# Designing a minibinder for the endoribonuclease Cas6/Csy4

The target is the bacterial type I-F CRISPR-associated endoribonuclease Cas6/Csy4.

Target sequence: MNYFINIKLNPSKEIQENIWLNHLYTNFHKRLYDLKVDSIGVSFPKYRLKLGNVFRIHGSQTDLGMLQEVDWIKEPLKFCYISEISLVPDGVEYRTVSRIQTTMSQSKLKRLIKRGTIKDKDIKGYKAKLFQKSLDNPYVELTSMSNGQRHRRFIQFSKLQKNSIIGKFDTFGLSKIATVPWF

Starting minibinder: NRMTPAERAFNRFLARLRAQQVRDAKEAFDEMERQGLPDSPEAYARLFAEFQEHQEEAIEEFHRQQ

Modelled complex:
Amino acid sequence: MNYFINIKLNPSKEIQENIWLNHLYTNFHKRLYDLKVDSIGVSFPKYRLKLGNVFRIHGSQTDLGMLQEVDWIKEPLKFCYISEISLVPDGVEYRTVSRIQTTMSQSKLKRLIKRGTIKDKDIKGYKAKLFQKSLDNPYVELTSMSNGQRHRRFIQFSKLQKNSIIGKFDTFGLSKIATVPWF
Amino acid sequence: NRMTPAERAFNRFLARLRAQQVRDAKEAFDEMERQGLPDSPEAYARLFAEFQEHQEEAIEEFHRQQ
Repeated sequence: MNYFINIKLNPSKEIQENIWLNHLYTNFHKRLYDLKVDSIGVSFPKYRLKLGNVFRIHGSQTDLGMLQEVDWIKEPLKFCYISEISLVPDGVEYRTVSRIQTTMSQSKLKRLIKRGTIKDKDIKGYKAKLFQKSLDNPYVELTSMSNGQRHRRFIQFSKLQKNSIIGKFDTFGLSKIATVPWF
Repeated sequence: NRMTPAERAFNRFLARLRAQQVRDAKEAFDEMERQGLPDSPEAYARLFAEFQEHQEEAIEEFHRQQ
């Protein structure tokens, strides 16, 4: 939507970035689940190999207002700066932020072989490259609400595009269809 | 913004790590084939977890040397 909130981890030695993000995201998911909305998305504007130290939340002014009515971040995670609800800048690009399962690279390889895109002599080399690219996907470690087990949730970012796509987000703020502004 | 020297050093490290991972993955696939192991989702998942753990250790070691 047209509004966002930044949550940025302060420079500190008290908490590691990945641990902070895992717990923050777990609380965010619980908050979205309780709120029962499908119109709030998330992005990670400092993403490189890891997701980075900024958790950005996207939505309407009303939806973000409802999100922030409850202190869902909680004290041990408040080593961070939480912005006001702010308007998205003009002229931004868009992308999807979605969950990816680690086995999807094998399915892509099978399709490429069927099409004849890859010559037989190159199959092992291409397989190794796809395997390595899958290792580049960042992740968070979340606690499952249903069974209490810790699971790595791998995150994929689509190619940047000029136009937004409207759609629904899951209770993790992720979507394979709906875009978020990228800035 | 231009990359800092630390950012350039990390990118060089990542490029080396990724290149090594491709070589190691190709060798791991060759070894699985030599042993007659099935190309199964479980074997893939085990191999992926091993590479992921090694990647995390390598990145941690790089950062300790900063």

All structures and binding effects described here come from computation rather than measurement.

## Along the target's K124–D136 stretch

What does reversing a charge with K26→E do? K26, on the binder's first helix, only grazes the target's K124, G125 and A128. Predicted affinity is essentially unchanged. The glutamate brushes the same residues and forms no salt bridge with K124, so charge seems to matter little here. The starting design remains the incumbent, the best design so far.

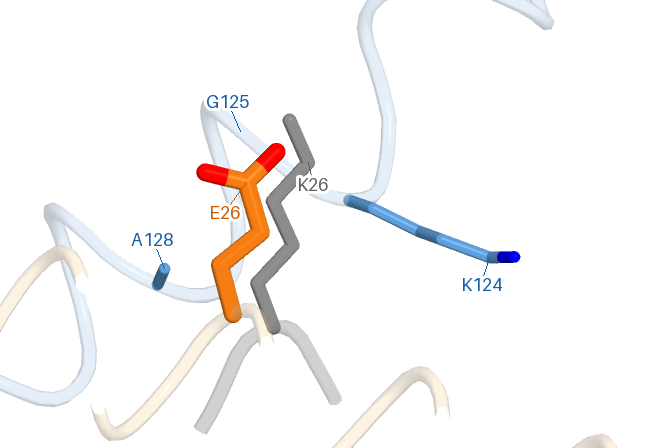
K26→E beside the target's K124, G125 and A128, with the old side chain in gray, the new one in orange and target residues in blue. Throughout, dashed lines are the polar contacts of just the one model drawn; the text goes by what most predictions agree on, which may be fewer bonds.

How does Q55→R fare on the second helix, where the glutamine sits at the fringe of the target's L135 and D136? It is predicted to improve binding and joins the incumbent. The arginine lies against both residues, hydrogen-bonds to the backbone of L135 and forms a salt bridge with D136. Its length and positive charge probably outweigh the contact lost between the binder's Q21 and the target's Q132.

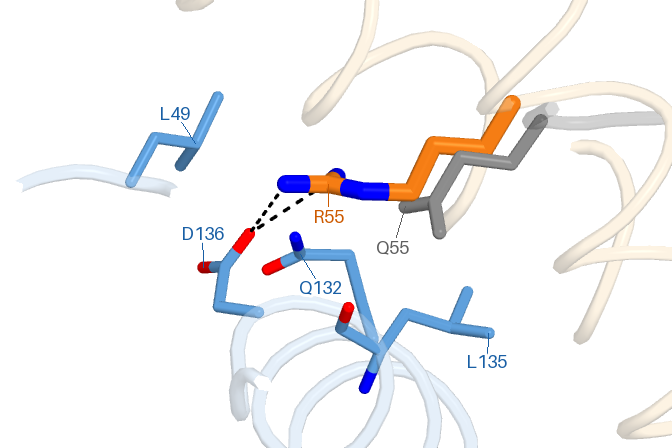
Q55→R with the target's L49, Q132, L135 and D136.

## Around the target's F131 and A128

What happens with F48→M? This second-helix phenylalanine nestles among the target's T102, F131, S134, L135 and F154. The predicted effect is negative, so F48 stays. Methionine keeps F131, S134 and L135 but loses T102 and F154, suggesting that a slim chain cannot fill the space as a broad ring does.

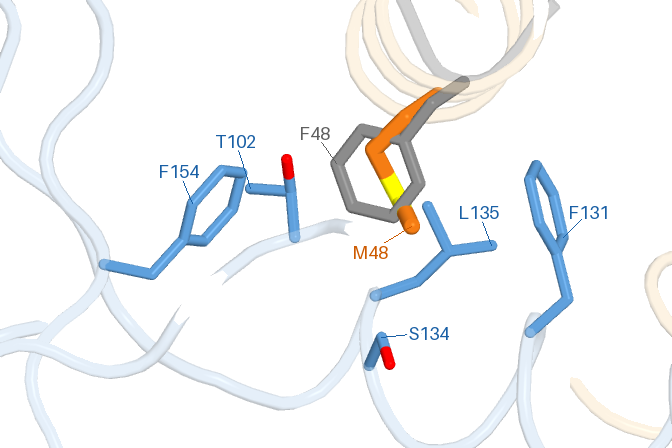
F48→M among the target's T102, F131, S134, L135 and F154.

And F10→L together with F48→T? In the incumbent, F10 on the first helix rests against the target's L49, while F48 fills the site just described. Predicted affinity decreases sharply. L10 hardly reaches L49, and T48 only skims the target's F131, L135 and R152. Both smaller side chains give up hydrophobic contact, though their shares of the loss cannot be separated.

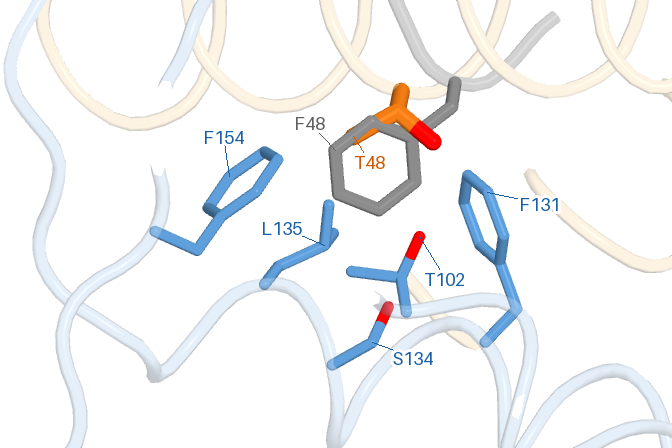
F48→T with the target's T102, F131, S134, L135 and F154.

What if F48→M comes with A49→M? The binder's A49 has no stable target contact, unlike its well-surrounded neighbor. This pair is predicted to weaken binding and is dropped. M48 again misses the target's T102 and F154, and M49 just brushes R152. As F48→M alone also loses ground, the missing ring is the likely cause.

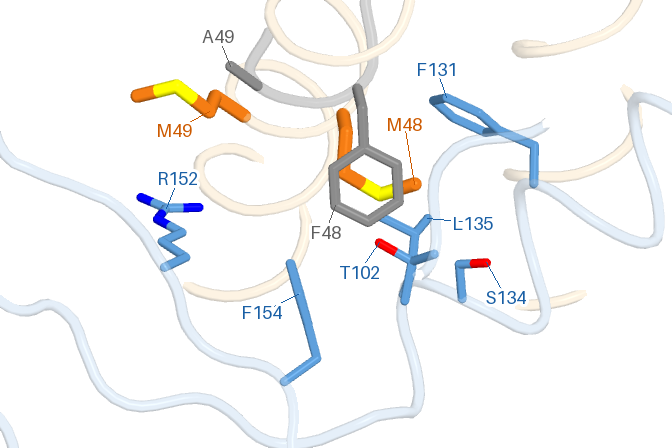
F48→M and A49→M near the target's T102, F131, S134, L135, R152 and F154.

How do K26→M and R55→Q work together? The incumbent's K26 leans on the target's K124, and R55 engages L135 and D136. The variant is predicted to bind more weakly. M26 spreads across the target's K124, G125 and A128, while Q55 trades the arginine's contacts for one with L49. Given the earlier comparison at position 55, losing the arginine probably explains the decline.

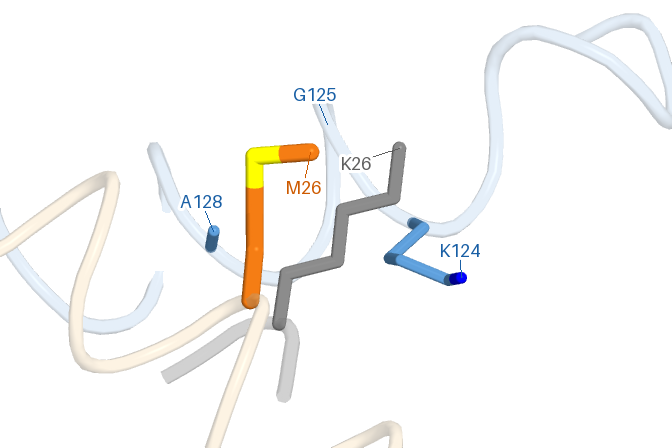
K26→M against the target's K124, G125 and A128.

What does V22→A change? This first-helix valine fits against the target's A128, K129 and Q132. The replacement is predicted to impair binding severely, and V22 is kept. Alanine retains only Q132, so the valine's branches appear to supply close packing that a lone methyl group cannot.

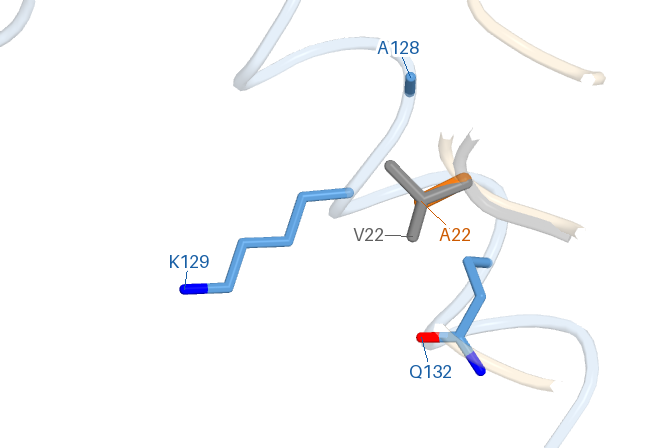
V22→A facing the target's A128, K129 and Q132.

What comes of pairing P38→G with F48→R? P38 lies in the binder's loop without a lasting target contact, while F48 spans the site from the target's T102 to F154. The predicted effect is strongly negative. G38 also stays clear of the target. R48 touches F131 and hydrogen-bonds to S134 but loses the ring's other partners, and the binder's E33 and D39 lose their salt bridges. A charge in a largely hydrophobic site and a looser loop could both contribute.

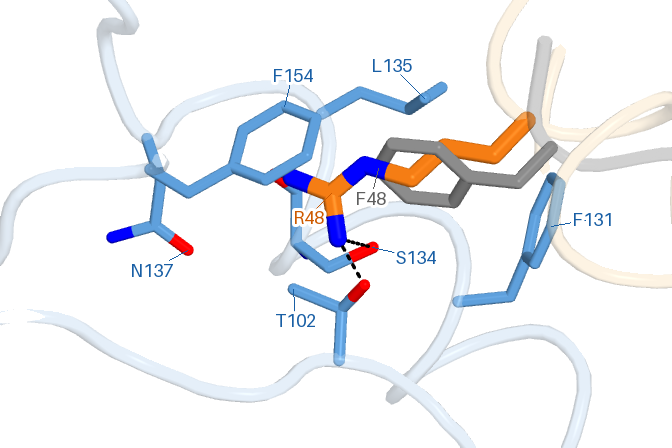
F48→R with the target's T102, F131, S134, L135, N137 and F154.

## Beside the target's R152 and Y139

What about Q52→S on the second helix? The glutamine hydrogen-bonds to the target's R152 and lies against R152 and F154. Predicted affinity increases, and this design becomes the incumbent. Serine also hydrogen-bonds to R152, and the binder's backbone now joins in. Meanwhile, the binder's E56 switches its salt bridge from the target's R152 to K50. The smaller side chain may let R152 settle closer to the helix.

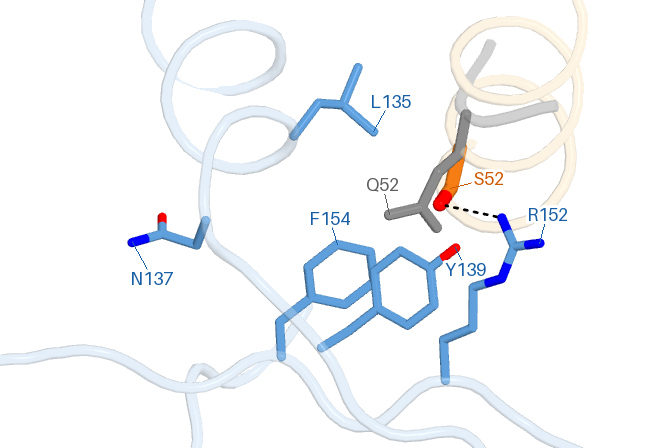
Q52→S near the target's L135, N137, Y139, R152 and F154.

How does the second helix respond to A45→I with E53→L? A45 makes only glancing contact with the target's T102, while the incumbent's E53 forms a salt bridge with R152. The pair is predicted to weaken binding considerably. Neither new side chain finds a steady partner, and S52 loses its backbone hydrogen bond. Disrupted bonding around R152 is a plausible cause, though I45 may share the blame.

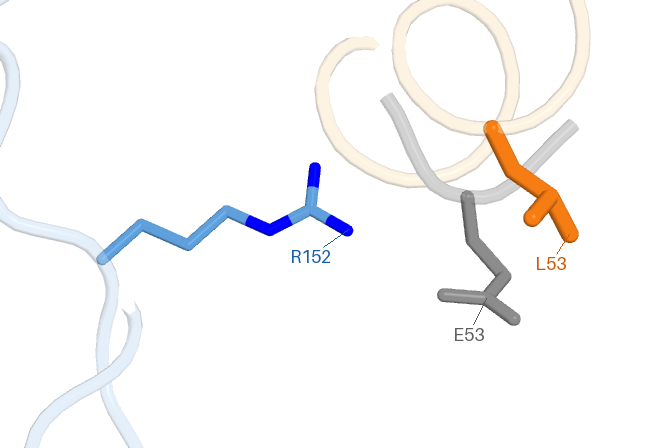
E53→L beside the target's R152.

What follows from E56→L? Farther along that helix, the glutamate pairs with the target's K50 and both touches and hydrogen-bonds to Y139. Predicted affinity decreases steeply, so E56 stays. Leucine only skirts the target's L49 and K50, and the backbone bond from S52 to R152 disappears. This spot seems to need a carboxylate, whose polar interactions leucine cannot reproduce.

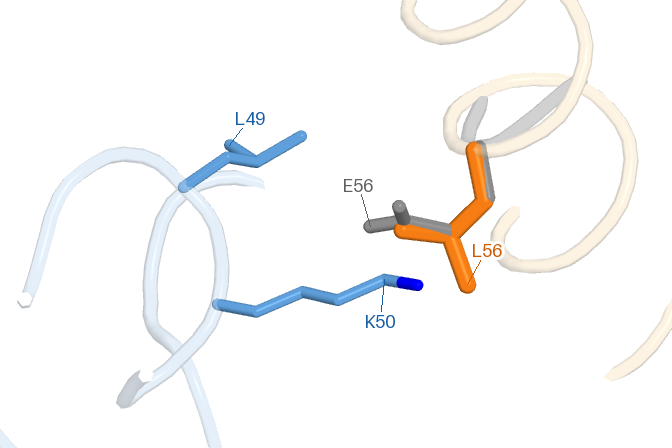
E56→L by the target's L49 and K50, with the old binder overlaid on the new pose.

What is the effect of Q20→L plus E53→R? Q20, on the first helix, has no regular target partner, whereas E53 pairs with the target's R152. They are predicted to impair binding and are not kept. Neither new residue engages the target, and the E56 salt bridge to K50 is lost. Both variants at position 53 give up the pairing with R152, pointing to a role for the acid, although neither tests it alone.

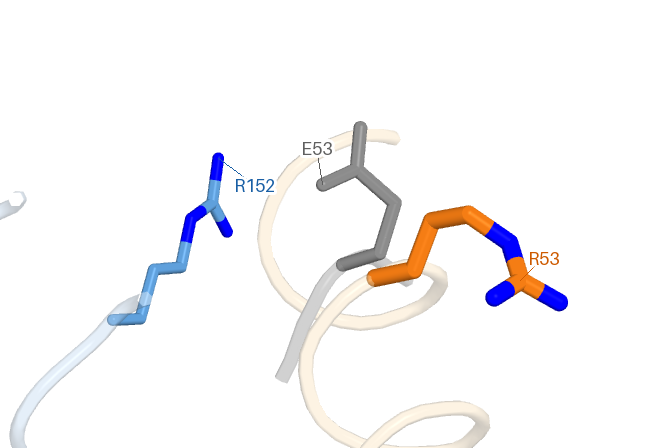
E53→R next to the target's R152.

## The target's I100–M104 loop and nearby surfaces

What happens when Y44→Q accompanies A45→W? Early in the second helix, Y44 contacts the target's T102, T103, M104 and F131, while A45 scarcely reaches T102. The design is predicted to bind more tightly and takes over as the incumbent. Q44 touches and hydrogen-bonds to T103, W45 lies along the target's loop from I100 to T103, and F48 exchanges T102 for T103. A broad ring beside a polar partner seems to suit this loop, but neither replacement can be credited alone.

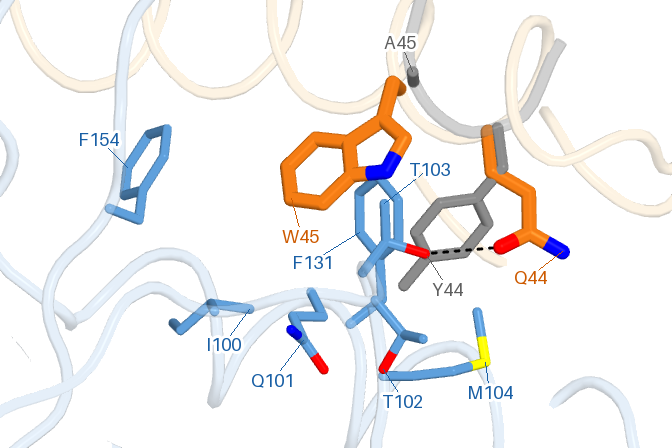
Y44→Q and A45→W with the target's I100–M104 loop, F131 and F154.

How does R55→Q fare by itself in this setting? The arginine still holds the target's L135 and D136. The predicted effect is large and negative, so R55 remains. Glutamine hydrogen-bonds to the target's K50 instead, while the binder's F10 and L14 lose touch with L49. The new bond apparently cannot replace the arginine's packing and salt bridge.

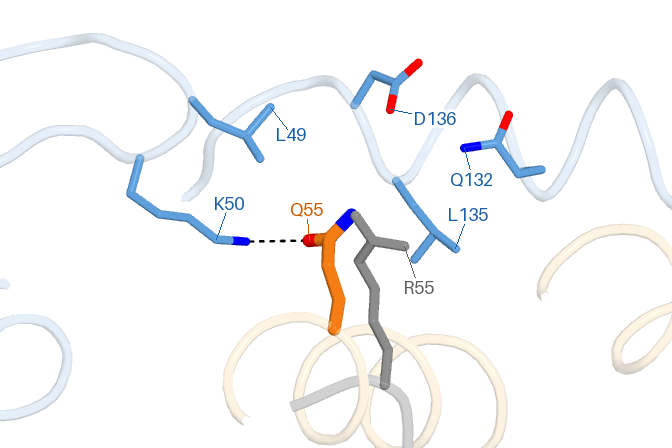
R55→Q with the target's L49, K50, Q132, L135 and D136.

What about F29→L combined with R55→S? F29, on the first helix, covers the target's M104, K127, A128 and F131, and R55 binds L135 and D136. This variant is predicted to bind far more weakly, and its pose shifts. L29 contacts K124, K127 and A128 but not M104 or F131, while S55 has no steady partner. Losing the arginine probably hurts again, and the separate cost of L29 is unknown.

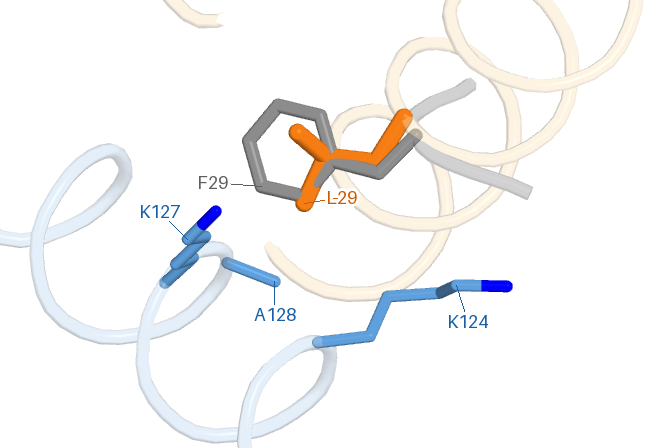
F29→L near the target's K124, K127 and A128, with the old binder overlaid on the new pose.

What does D39→W do in the binder's loop, where the aspartate forms a salt bridge with the target's K127? It is predicted to weaken binding greatly and is set aside. Tryptophan rests on the target's M104 instead, while Q44 loses its hydrogen bond to T103 and F48 its contact there. The bulky ring likely sacrifices a useful charge pair and disturbs the nearby fit.

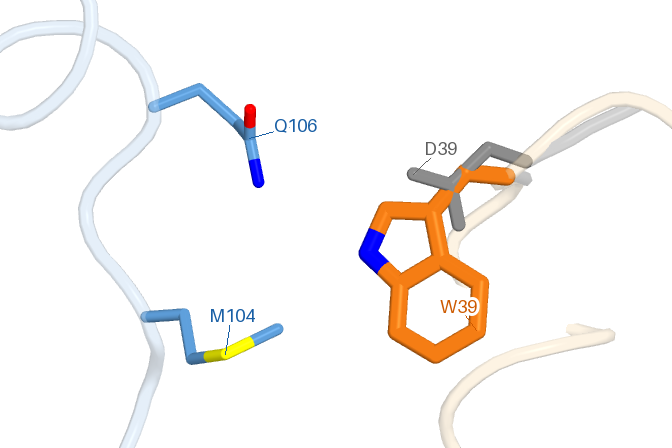
D39→W near the target's M104 and Q106, with the old binder overlaid on the new pose.

## What this target wants

The best design carries Y44→Q, A45→W, Q52→S and Q55→R. It is predicted to bind much more tightly than the start, with a confidently modelled interface.

Final minibinder: NRMTPAERAFNRFLARLRAQQVRDAKEAFDEMERQGLPDSPEAQWRLFAEFSEHREEAIEEFHRQQ

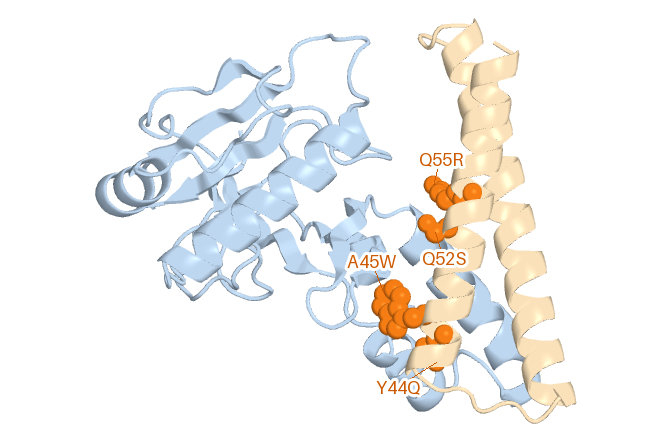
The final complex, with the target in pale blue, the binder in pale orange and side chains that differ from the start as orange spheres.

The predictions favor a well-filled hydrophobic center: the binder's F48 among the target's F131, L135 and F154, and V22 against A128 and K129. The binder's A25, F29, L47 and F51 also surround F131, though none is tested alone. At the target's I100–T103 loop, they favor Q44 and W45 as a pair.

Around that center, they favor matched charges: the binder's R55 for the target's D136, E56 for K50, D39 for K127 and, less certainly, E53 for R152. A small, polar serine at binder position 52 also suits R152, while position 26 tolerates either charge.

The changes to avoid, by these predictions, are shrinking V22, replacing the F48 ring with a slimmer or polar side chain, giving up R55, and trading the salt-bridging acids for hydrophobic residues.